User: The target is phosphohistidine phosphatase from Gallaecimonas, possibly just one domain of it.

Target sequence: MQILVMRHGEAEPQITHDAERRLTALGQQQAQAQGQWLKSLGWTPDALWVSTYLRAQQTAEQTLRALDAHPKRLVLPELTPDGNAGAVADLVAASPEIERLLIVSHMPLVSYLVEKLVPGEVPMAFATAQIVVIDIEDGKAKVSLRQLSSVD

Starting nanobody, numbered sequentially along the chain: QVQLVESGGGSVQAGGSLRLSCAASGSTSSIDRYGWFRQAPGKEREGVAALIVGNQKTYYANSVKGRFTVSLDNAKNTVYLQMNSLKPEDTALYYCAALLLIPEGKGTYKGSLYWGQGTQVTVSA

Predicted complex (target, then binder):
């Protein structure tokens, strides 16, 4: 099983509601570049889990569009900034049929999620649109790659 | 909305067997899968078994594979965990979970994870 944990792209400052903050043009380009990078590897998700927040949904949409990928999409409140990384890890454990999972979420949740999925991993900050690749083999998880977007 | 009620926990000696039940009620037609989880004292909750309703395919943690069997009675909306060859390490509070999927169009679903209250399993040496 391979899990790609992705922070949303650069977003506009909060004007009214945080959940309604949109990606900037740069944030959209960051996500597109990550999708192009994944396509160049021949990687495609068979599942997407995404936060309810608009900037995460837009990040997922731009990434999938560049990939030309159409996975089953799950919108999860547990992936919001104040969400529950433990509940997300439980859902991963309940989803062993998924081979290639893309998760699009926020700091600090993406950092807590990596720590939950990979025991002993040190806390890490995510750049906007950064992808952390987790490989799970025979019940053992490791971080195999930390991919910055080529657009910054 | 779904409610999950576990039963069948108890105390057994090592090598014994127990059968856990999880009765689902409410919007049960929206249940995509069931999971069994456990939490030992001072440990994090861990996945034990999963069952996908649509194809009834089952999955197990390596620590329980060959000893535990998950099954579903669709007519009763009840999932079971048959636990054989129990070890002291299997001592935990066992939880049933269900993932509900609600279609939102365009291949998108809203996911909601529901939990039971848990049932205690104690395995003595």

Model: All structures and binding effects here come from computation, not measurement.

User: What happens with binder swaps R33Q in CDR1 and Y109P in CDR3?

Model: The model finds this far less likely to bind, and cannot place it reliably. R33 had hydrogen bonds to target A94 and S95 and a salt bridge to E97, which neutral glutamine cannot form. Y109 paired its backbone with target strand residues R73 and V75, and proline lacks the amide hydrogen for that. Either loss could matter.

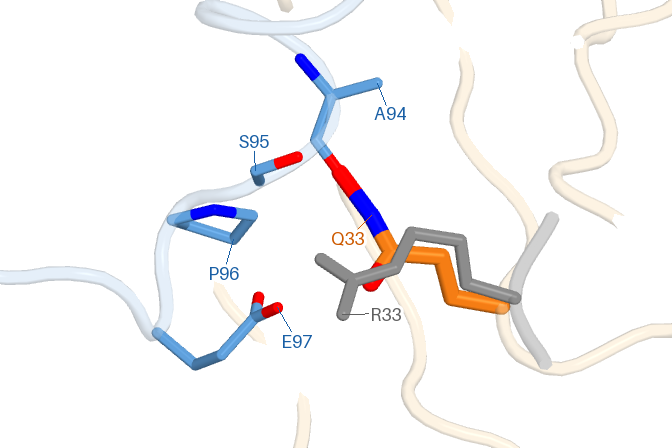
R33Q near target A94, S95 and E97, with the old side chain gray, the new one orange and target residues blue. The close-ups each come from a single predicted structure, whose polar contacts are dashed; the text goes by what most predictions agree on, which may be fewer bonds.

User: And Y109W with G111L, both in CDR3?

Model: Binding is predicted to be much less likely, again without a dependable pose. Both original residues made backbone hydrogen bonds to the target strand, G111 with V75. Larger side chains may crowd that pairing.

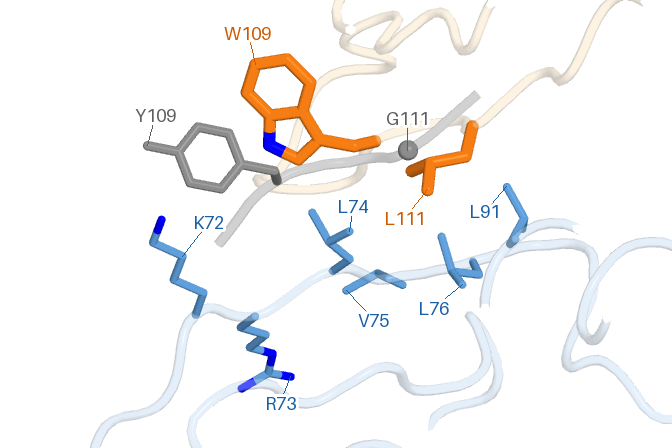
Y109W and G111L beside target K72 to L76.

User: What about T108I and Y109R?

Model: This too is far less likely to bind, by the model. I108 rests against target R73 as threonine did. R109 keeps the backbone bonds but loses tyrosine's contact with target K72, perhaps because both are positive. Binder G107 also loses its backbone bond to target R73.

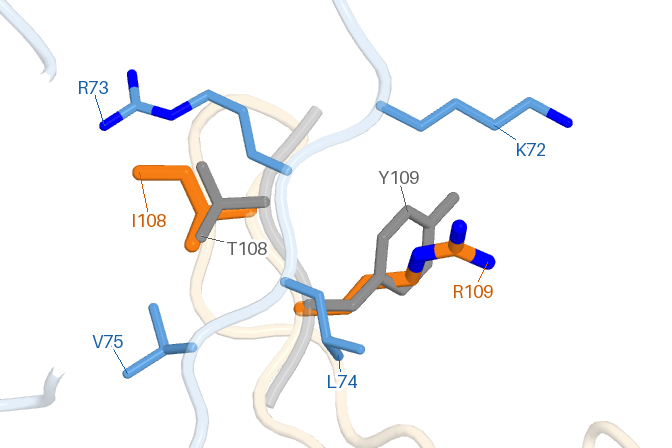
T108I and Y109R alongside target K72 to V75.

User: How do G107N and G111A fare in CDR3?

Model: The model rates this more likely to bind, so it becomes the working design. Both positions keep their backbone bonds. N107 adds contact with target K72 and a hydrogen bond to the P71 backbone, while A111's methyl meets target L74 and L76. Binder Y109 now reaches L74 too. A snugger fit probably helps, though the swaps share the credit.

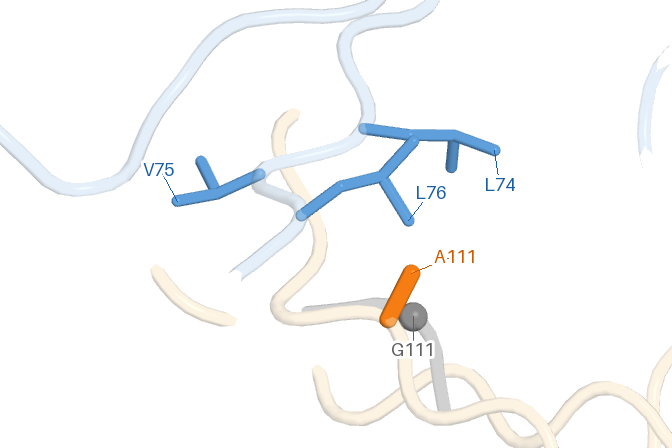
G111A against target L74, V75 and L76.

User: What if that design takes Y59S in CDR2 and Y109I?

Model: Predicted binding becomes far less likely, and no convincing pose emerges. Y59 lay against target P96 and E97, and Y109 against K72 and L74. Tiny serine and branched isoleucine probably cannot replace those broad rings.

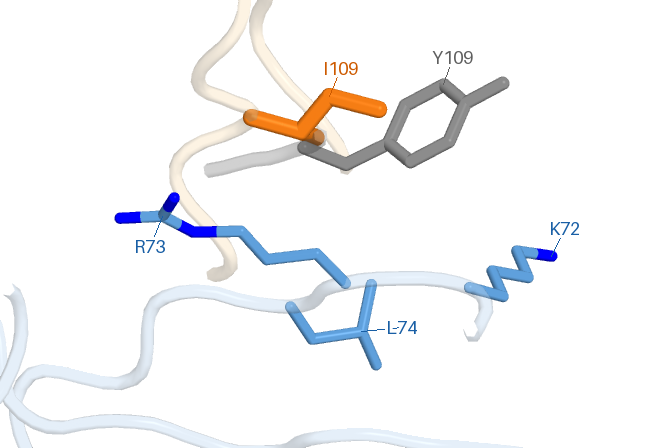
Y109I near target K72, R73 and L74.

User: And S30N in CDR1 with E104L in CDR3?

Model: The pair is more likely to bind, by the model, and joins the working design. The contacts don't explain why. Position 30 makes no lasting contact either way, 104 only grazes target V75 before and after, and binder N107 loses its bond to target P71.

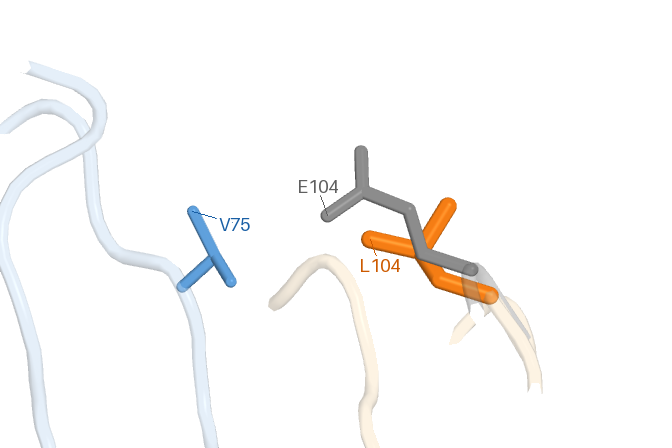
E104L near target V75.

User: What do L99A and L113V do in CDR3?

Model: The design is about equally likely to bind in the model, so neither is kept. Shortening L99 leaves only a glancing touch on target L91, and 113 trades faint contact with target A87 and D90 for faint contact with L91. These leucines appear to tolerate trimming.

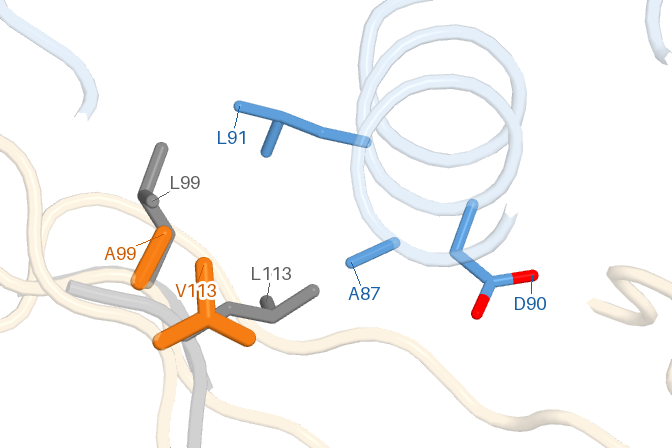
L99A and L113V facing target A87, D90 and L91.

User: How about L101F and A111N, also in CDR3?

Model: The model makes binding far less likely and settles on no reliable pose. Both original side chains touched target L74. A bulky ring and a polar amide may fit that greasy patch poorly.

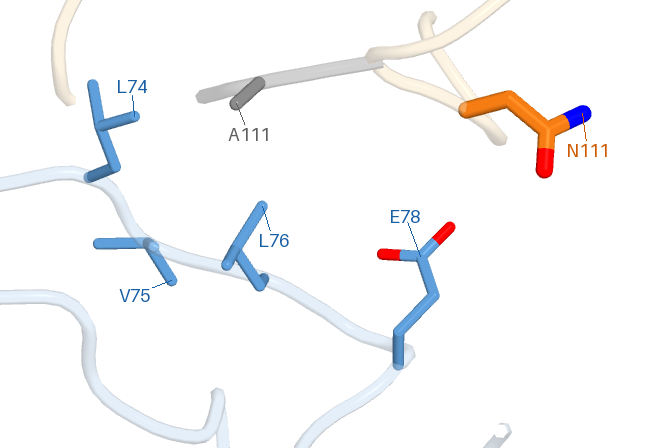
A111N, laid onto the earlier design's pose, near target L74, L76 and E78.

User: And A111H with L113W?

Model: That is less likely to bind, by the model. H111 keeps contact with target L76 and hydrogen-bonds to E78, but loses L74 and the backbone bond to V75. W113 gains contact with target L91 and A94, while binder D32 loses its salt bridge to target K72. The new contacts apparently cannot repay those losses.

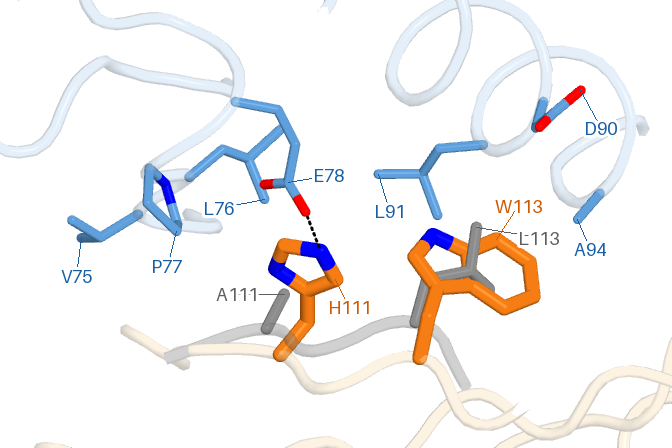
A111H and L113W with target L76, E78, L91 and A94.

User: What comes of N107Y and Y109V?

Model: They leave the design far less likely to bind in the prediction. The pose shifts, Y107 no longer holds the target, and V109 retains only its contact with target L74. Both lose their backbone pairing, and the salt bridges from binder D32 and E44 to target K72 and K116 disappear. This stretch of CDR3 seems to position the whole nanobody.

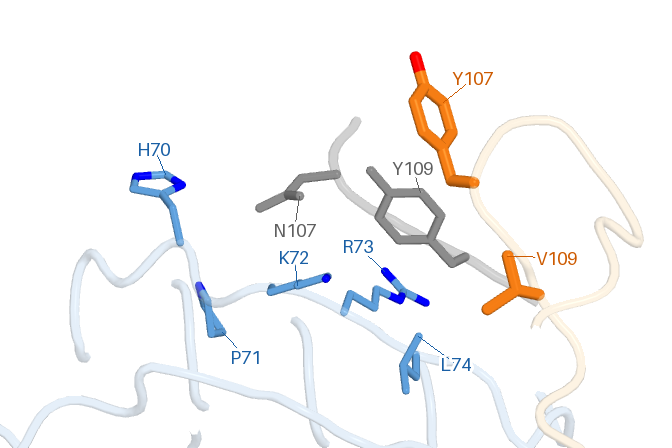
N107Y and Y109V near target H70 to L74.

User: What about Y59N with Y109A?

Model: The model considers this less likely to bind. N59 touches target P96 but no longer E97. A109 keeps its backbone bonds yet cannot reach target K72 or L74, and binder D32's salt bridge goes. Backbone pairing alone seems insufficient.

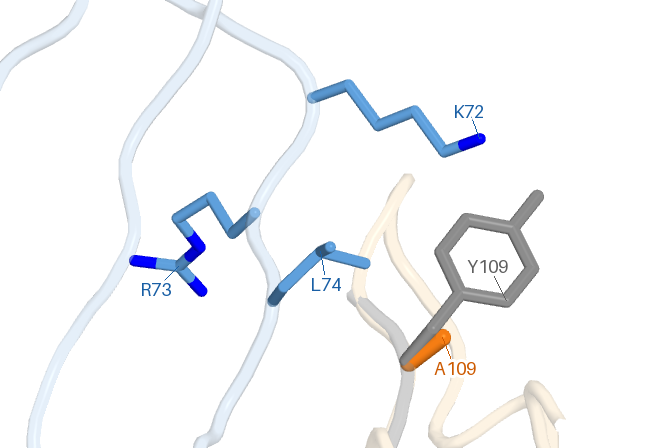
Y109A beside target K72, R73 and L74.

User: And A50M in CDR2 with Y109R?

Model: Binding is again less likely, by the model. M50 adds target P96 to alanine's contact with A94, but the pose moves and binder F37 leaves target D90 and A94. R109 keeps target L74 and the V75 bond while losing K72 and the R73 bond. Extra bulk or charge repulsion could cause the shift.

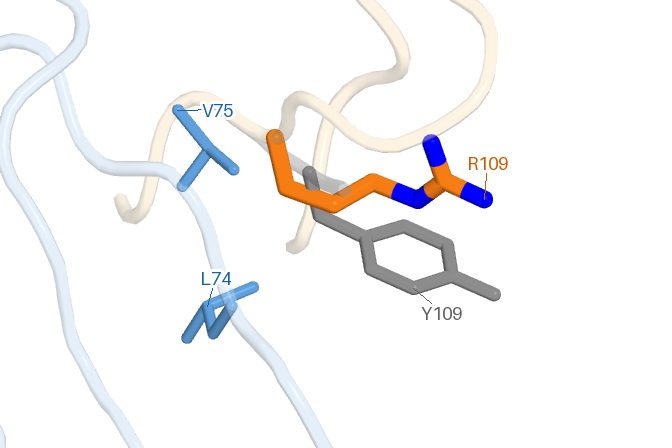
Y109R near target L74 and V75, with the old binder laid onto the new pose.

User: How do G54S in CDR2 and T108E fare?

Model: The predicted likelihood of binding hardly changes, and the working design stays. Position 54 has no stable contact either way. E108 keeps threonine's contact with target R73, adds a salt bridge to it and touches V75. However, binder R33 now sits near the like-charged target K72, which may offset the gain.

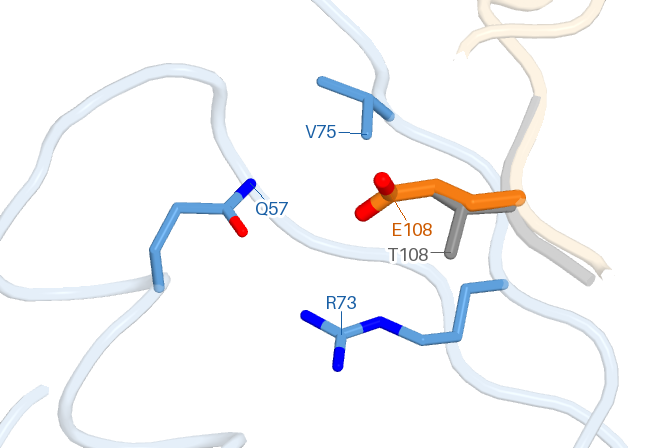
T108E with target Q57, R73 and V75.

User: What does Y59N do alongside Y109S?

Model: The result is less likely to bind, by the model. N59 again loses target E97, and S109 keeps its backbone bonds without covering target K72 or L74. Binder N107 gains hydrogen bonds to the backbone of target H70 and P71, apparently too little to replace the rings and binder D32's lost salt bridge.

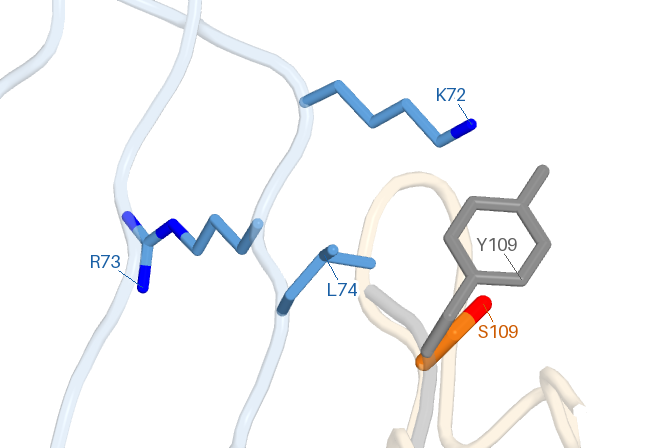
Y109S next to target K72, R73 and L74.

User: And Y59L with L101F?

Model: By the model, this is far less likely to bind. L59 holds target P96 but loses E97. F101 keeps target L74 and extends to K72, which loses its salt bridge with binder D32. The ring may intrude on that pair, though the swap at 59 could contribute too.

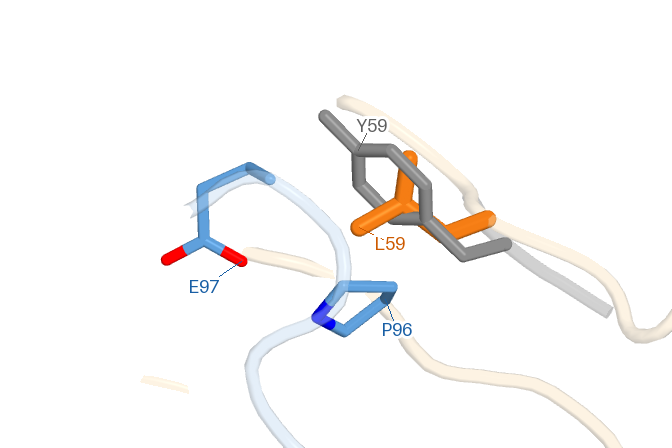
Y59L against target P96 and E97.

User: What about N107G with Y109W?

Model: The model judges it less likely to bind. The backbone bonds survive, but G107 gives up contact with target K72, and W109 touches K72 without L74. Even another aromatic may fit less well than tyrosine, although undoing N107 clouds the comparison.

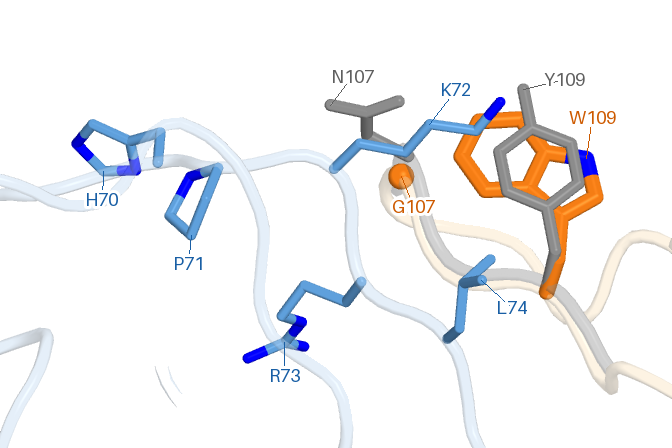
N107G and Y109W along target H70 to L74.

User: And K57R in CDR2 with K110L in CDR3?

Model: This is more likely to bind, by the model, and becomes the working design. Neither residue at 57 holds the target. K110 only brushed target V75, whereas L110 nestles against V75 and P77. Covering that nonpolar patch is the plausible benefit, though the swaps are not tested separately.

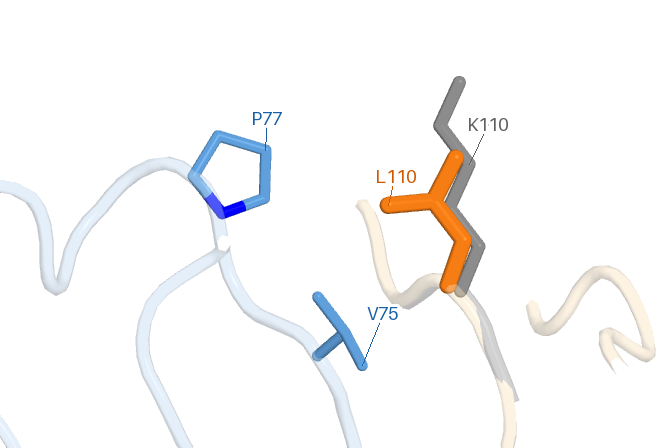
K110L against target V75 and P77.

User: Which design is best overall?

Model: The one carrying S30N, K57R, E104L, G107N, K110L and G111A. The model gives it a confident interface and finds it far more likely to bind than the starting nanobody.

Final sequence: QVQLVESGGGSVQAGGSLRLSCAASGSTSNIDRYGWFRQAPGKEREGVAALIVGNQRTYYANSVKGRFTVSLDNAKNTVYLQMNSLKPEDTALYYCAALLLIPLGKNTYLASLYWGQGTQVTVSA

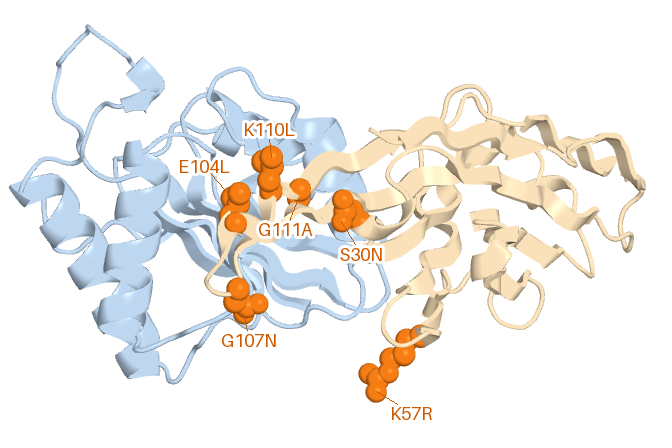
The final complex, with the target pale blue, the binder pale orange and side chains that differ from the start as orange spheres.

User: What does this target want from a binder?

Model: The predictions favor a CDR3 that pairs its backbone with target R73 and V75 through binder positions 107, 109 and 111. They prefer asparagine at 107, tyrosine at 109 over target K72 and L74, leucine at 110 on V75 and P77, and little alanine at 111 against L74 and L76.

Around that strand, the favored design keeps binder L101 on target L74 and Y59 on target P96 and E97. Binder F37 and W115 lie against the target helix around D90. Salt bridges join binder D32, R33, E44 and R45 to target K72, E97, K116 and D90, respectively. Binder positions 99, 108 and 113 look more forgiving.

The predictions argue against replacing either Y59 or Y109, putting phenylalanine at 101, or going larger than alanine at 111. Every trial changes two residues, so these preferences are inferred. Across them, added contacts do not appear to make up for disturbed strand pairing or a lost salt bridge to target K72.